# Designing a minibinder against a Paraglaciecola STAS/SEC14 domain-containing protein

Target sequence: MNMIKPLDDSPAHYKIRINERLIVVRTKGTWTLQTDMAYLSELGEAMHSMRGNTWAVLVDMRGWIVPETVSASPFKLKTQLDRRNQKLECWIVDDLEQGNALLPYFQASGIVPKRFLEPTEAIAYLHQVKFVDDKVSFEQINRFLEGD

Starting binder, 93 residues: HLNLTPEERKELRERIIDALVASIERLGAAIAASTDPEDRERYADRQMKVLMKLFAVVRRERKLLTPEEEKEIQAKADRAEKIYFESEEVVKQ

The site is largely helical. Target L33, M37, A38, L40, P74 and F75 offer nonpolar surface, interspersed with Q34, S41, E42, E45 and K78, while strand residues H13 and Y14 lie at one edge. The binder meets this surface with helices 2 and 3.

All structures and binding effects described here are calculated, not measured. Each round makes swaps in the baseline, the best binder so far, and is judged against it.

## Helix 2 and the polar edge

Problem: Binder R60 forms a salt bridge with target E42. What does R60->D do?

Solution: Predicted affinity is far lower, and the baseline stays. The variant cannot be placed reliably on the target. Aspartate probably both removes an attraction and brings negative charge near target E42 and E45.

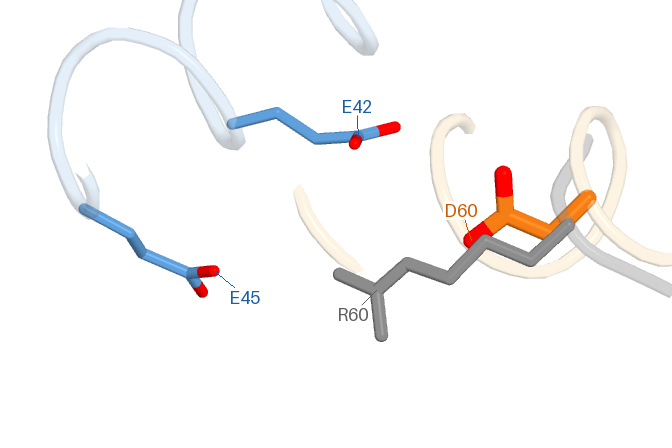
R60->D near target E42 and E45, with the old side chain gray, the new one orange and target residues blue. These views use one predicted model apiece and draw its polar contacts as dashes; only those that persist from model to model count as bonds in the text.

Problem: Binder A22, in helix 1, has no lasting target contact. R59 hydrogen-bonds to target H13 and the Y14 backbone, and rests against Y14. How does A22->R + R59->Q fare?

Solution: It is a better predicted binder and becomes the baseline. R22 also stays off the target, while Q59 keeps only the packing against Y14. The contacts do not explain the gain, and neither swap can be credited alone.

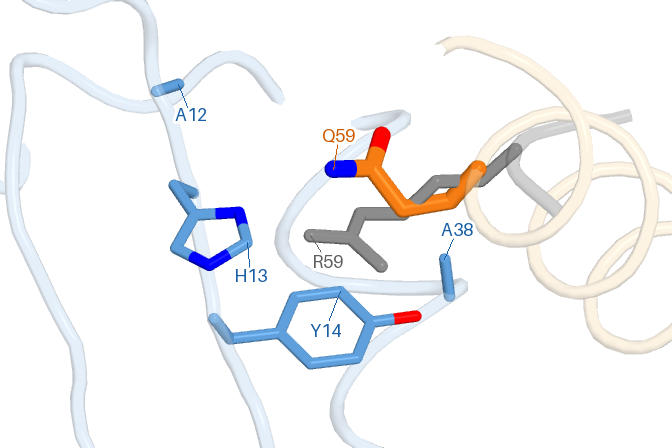
R59->Q beside target H13 and Y14.

## Helix 3 and the nonpolar patch

Problem: Binder E81 hydrogen-bonds to target Q34, and E88 pairs with target K78. What follows from E81->T + E88->K?

Solution: Predicted affinity is lower, so both are dropped. Neither new residue holds a contact. Binder D78 also loses its bond to Q34, and A56 its packing on target A38. Threonine may be too short, and lysine is the wrong charge to pair with K78.

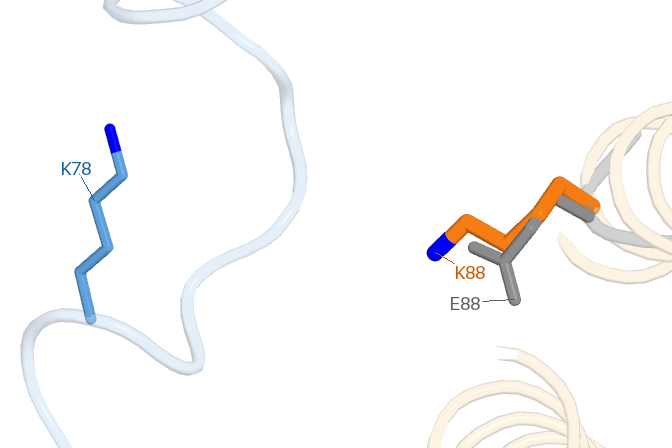
E88->K near target K78.

Problem: Binder M52, in helix 2, lies against target M37, L40, S41 and F75. Can M52->K take its place?

Solution: The variant is a poorer predicted binder and is set aside. K52 still reaches M37 and F75 but loses L40 and S41. Its carbon chain can mimic part of methionine, but its charged tip likely suits this oily patch badly.

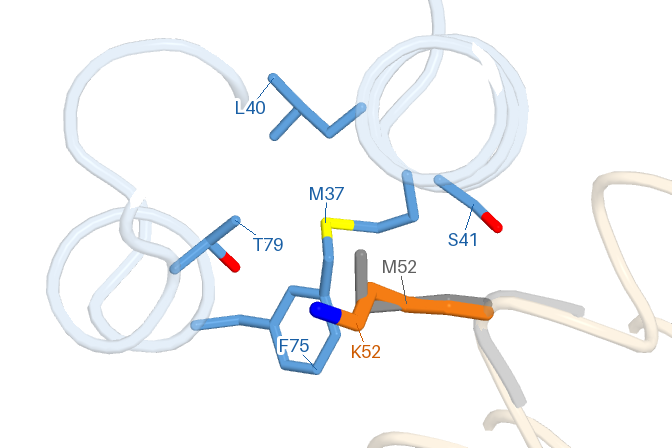
M52->K among target M37, L40, S41 and F75.

Problem: Binder A56 sits against target A38 and E42, and D78 hydrogen-bonds to target Q34. What happens with A56->Y + D78->P?

Solution: Predicted affinity is much lower, and the baseline holds. No dependable binding arrangement emerges. Proline may distort helix 3 as well as removing a hydrogen bond, and tyrosine's rigid ring may not fit; the pair cannot separate these causes.

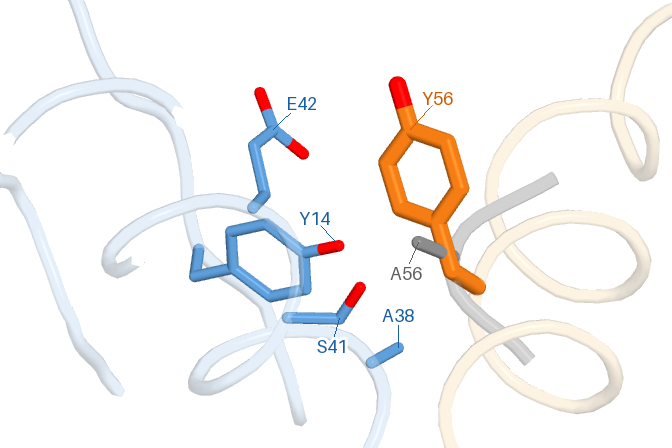
A56->Y near target A38, S41 and E42.

Problem: Binder Q74 hydrogen-bonds to target Q34, and E88 bridges to target K78. How does Q74->N + E88->R compare?

Solution: This is a poorer predicted binder, so it is not kept. The shorter N74 has no stable contact. R88 packs against K78 but brings two positive charges together, which is probably unfavorable. A new salt bridge from binder E41 to K78 evidently does not compensate.

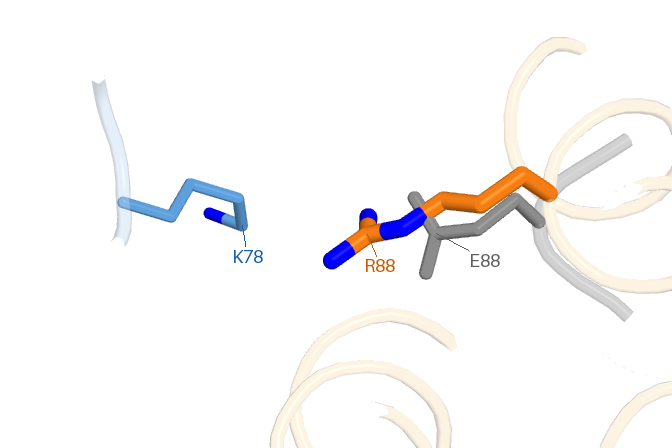
E88->R beside target K78.

Problem: Binder L51 leans on target M37, and A77 only grazes target Q34. What comes of L51->Y + A77->L?

Solution: Predicted affinity is far lower, and both swaps are discarded. The variant's position on the target is uncertain. Both side chains are larger, so crowding by either is plausible.

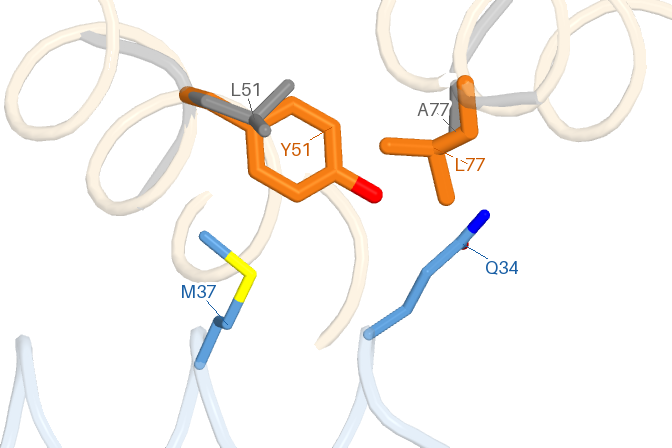
L51->Y + A77->L near target Q34 and M37, with the variant overlaid on the baseline's pose.

Problem: Binder Q74 and D78 each hydrogen-bond to target Q34. What is the effect of Q74->D + D78->E?

Solution: The result is a much poorer predicted binder, leaving the baseline in place. Both bonds vanish, along with the one from unchanged binder E81. The network seems to need particular side-chain lengths and bonding groups, and a third acid near positions 78 and 81 may add repulsion.

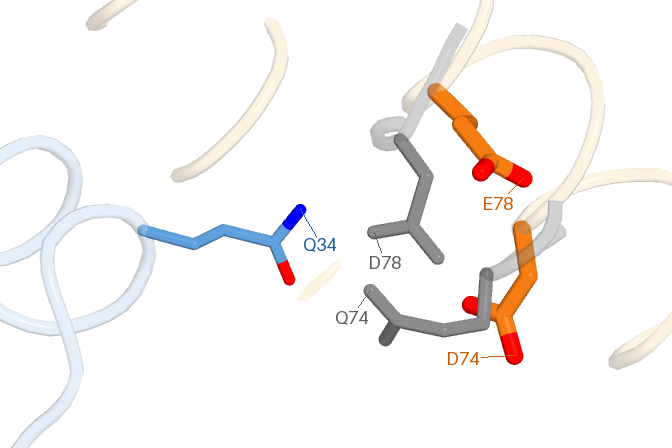
Q74->D + D78->E around target Q34.

## Around target M37 and A38

Problem: Binder F55 covers target Q34, M37 and A38, while R60 bridges to target E42. How does F55->V + R60->K perform?

Solution: Predicted affinity is much lower, and neither is retained. V55 touches the same residues, presumably over less area. K60 lies against E42 without a salt bridge, and binder A56 loses contact with E42. Keeping hydrophobicity and charge is apparently not enough.

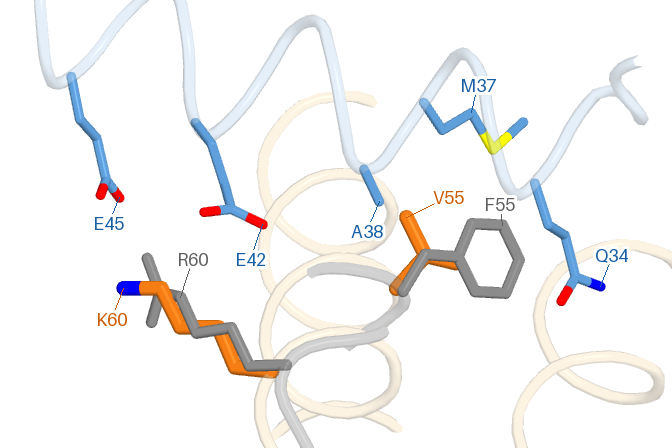
F55->V + R60->K facing target Q34, M37, A38 and E42.

Problem: Binder A56 contacts target A38 and E42, and A77 brushes target Q34. What does A56->G + A77->Q change?

Solution: It makes a far poorer predicted binder and is dropped. G56 scarcely reaches A38, Q77 still only brushes Q34, and binder M52 loses target F75. Glycine removes packing surface and tends to destabilize helices, though glutamine may share the blame.

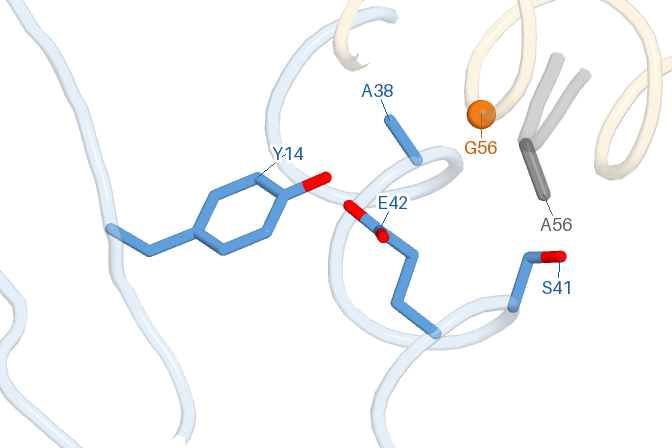
A56->G near target A38 and E42.

Problem: Binder F55 rests on target Q34, M37 and A38. What about the single swap F55->T?

Solution: Predicted affinity is lower, so F55 stays. T55 keeps all three neighbors and adds a hydrogen bond to the A38 backbone, while binder A56 loses target E42. The new bond probably cannot repay the loss of a broad ring.

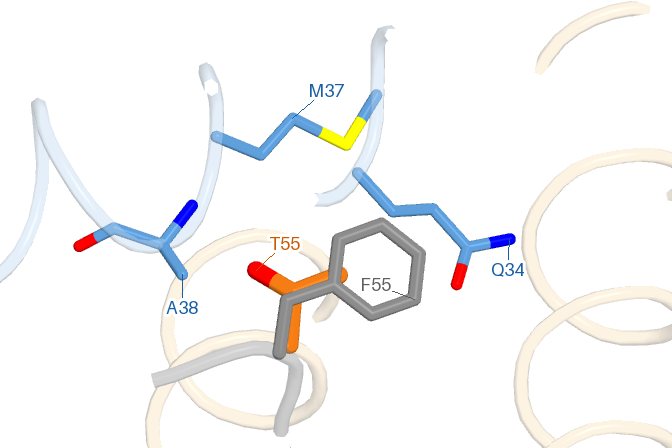
F55->T against target Q34, M37 and A38.

Problem: Binder A56 touches target A38 and E42. How does A56->L do?

Solution: Predicted affinity is about the same, and the baseline keeps alanine. L56 adds target S41 to those contacts and binder Q59 gains A38, but M52 loses target F75. There appears to be room for leucine, with gains and losses roughly cancelling.

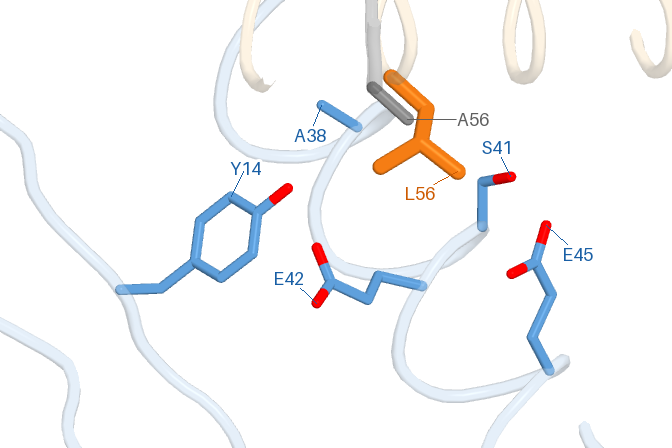
A56->L beside target A38, S41 and E42.

Problem: Binder L51 contacts target M37, and A77 lies just within reach of target Q34. What results from L51->M + A77->D?

Solution: A much poorer predicted binder results, with no trustworthy placement, and it is discarded. Aspartate beside binder D78 may disturb the Q34 network, or methionine may fit less well. Every replacement of A77 accompanies a large predicted loss, but always with a second swap.

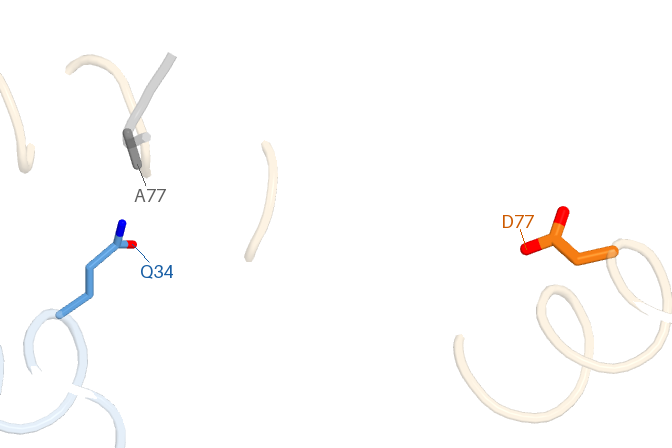
A77->D near target Q34, with the variant superimposed on the baseline's pose.

## The flanks and center of the site

Problem: Binder Q59 packs against target Y14. What does Q59->H do?

Solution: Predicted affinity is higher, and H59 joins the baseline. Histidine keeps the packing and hydrogen-bonds to both Y14 and its backbone. Since the original arginine also made hydrogen bonds here, the advantage may lie in combining them with a compact, mostly neutral ring.

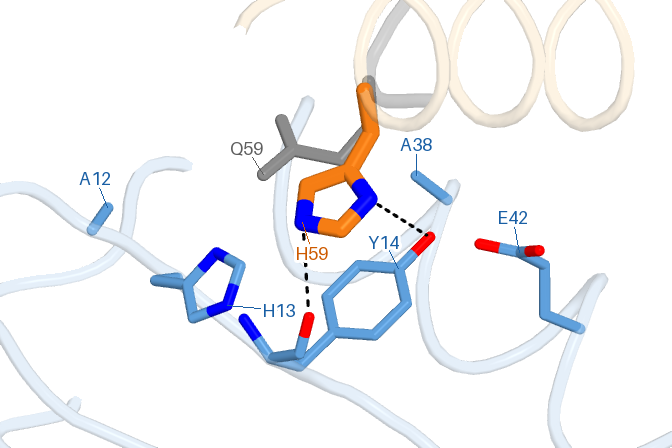
Q59->H beside target H13 and Y14.

Problem: Binder D39, in helix 2, makes no persistent target contact, and F85, in helix 3, lies on target L33. How does D39->A + F85->L turn out?

Solution: The variant is a better predicted binder, and both swaps carry forward. A39 stays clear of the target and L85 only skims L33, but binder E81 now packs on L33. Alanine may stabilize its helix, or leucine may let helix 3 settle differently; neither is tested alone.

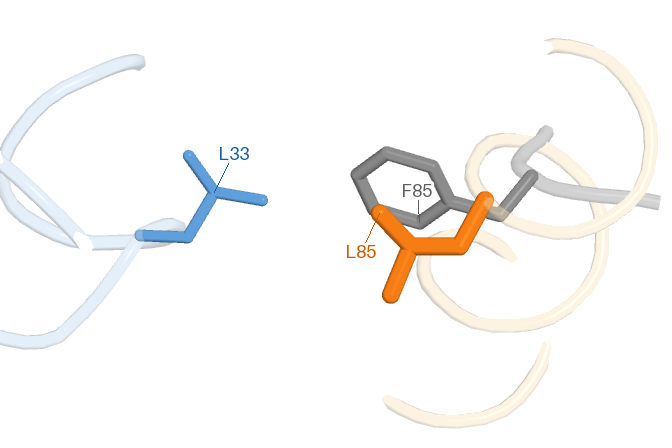
F85->L near target L33.

Problem: Binder F55 still spans target Q34, M37 and A38. What is the outcome of F55->I?

Solution: Predicted affinity is far lower, and the baseline stands. I55 touches the same residues, but other contacts shift. Binder R60 trades target E42 for E45, A56 loses E42, and H59 gains target A38. Binder E88 gives up its bridge to target K78 and packs on P74. Like valine and threonine, isoleucine branches close to the backbone and probably cannot reproduce the ring's flat fit.

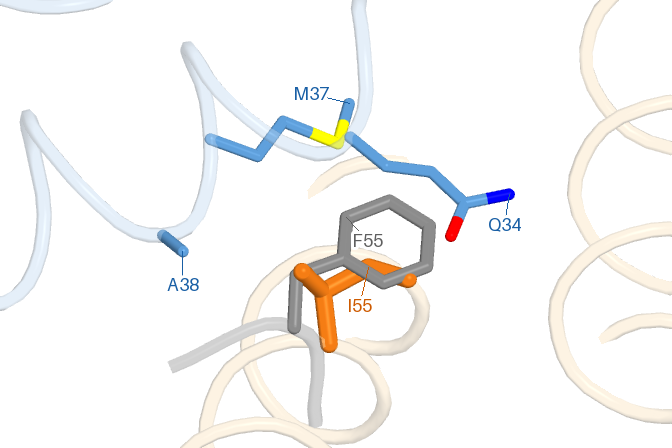
F55->I against target Q34, M37 and A38.

## The whole interface

The best design carries A22->R + D39->A + R59->H + F85->L. It is a far better predicted binder than the start, and its interface is modelled with confidence.

Final sequence: HLNLTPEERKELRERIIDALVRSIERLGAAIAASTDPEARERYADRQMKVLMKLFAVVHRERKLLTPEEEKEIQAKADRAEKIYLESEEVVKQ

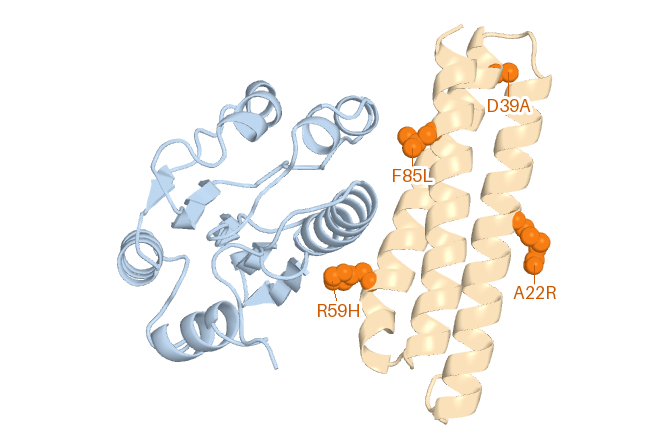
The final complex, with the target pale blue, the binder pale orange and side chains that differ from the start as orange spheres.

The predictions favor a nonpolar center on binder helix 2: M48 against target F75 and K78, L51 against M37, M52 against M37, L40 and S41, and F55 across Q34, M37 and A38. Single swaps support keeping the ring at binder position 55 and avoiding lysine at 52. Position 56 accepts alanine or leucine.

Around that center, they favor matched polar partners: binder H59 for target Y14, R60 for target E42, and acidic E41 and E88 for target K78. Binder Q74, D78 and E81 hydrogen-bond to target Q34, with E81 also touching L33.

They disfavor aspartate at binder position 60 and smaller branched residues at 55. On the weaker evidence of paired swaps, they also argue against positive charge at 88, glycine or tyrosine at 56, replacing L51, enlarging A77 and altering the three partners of target Q34.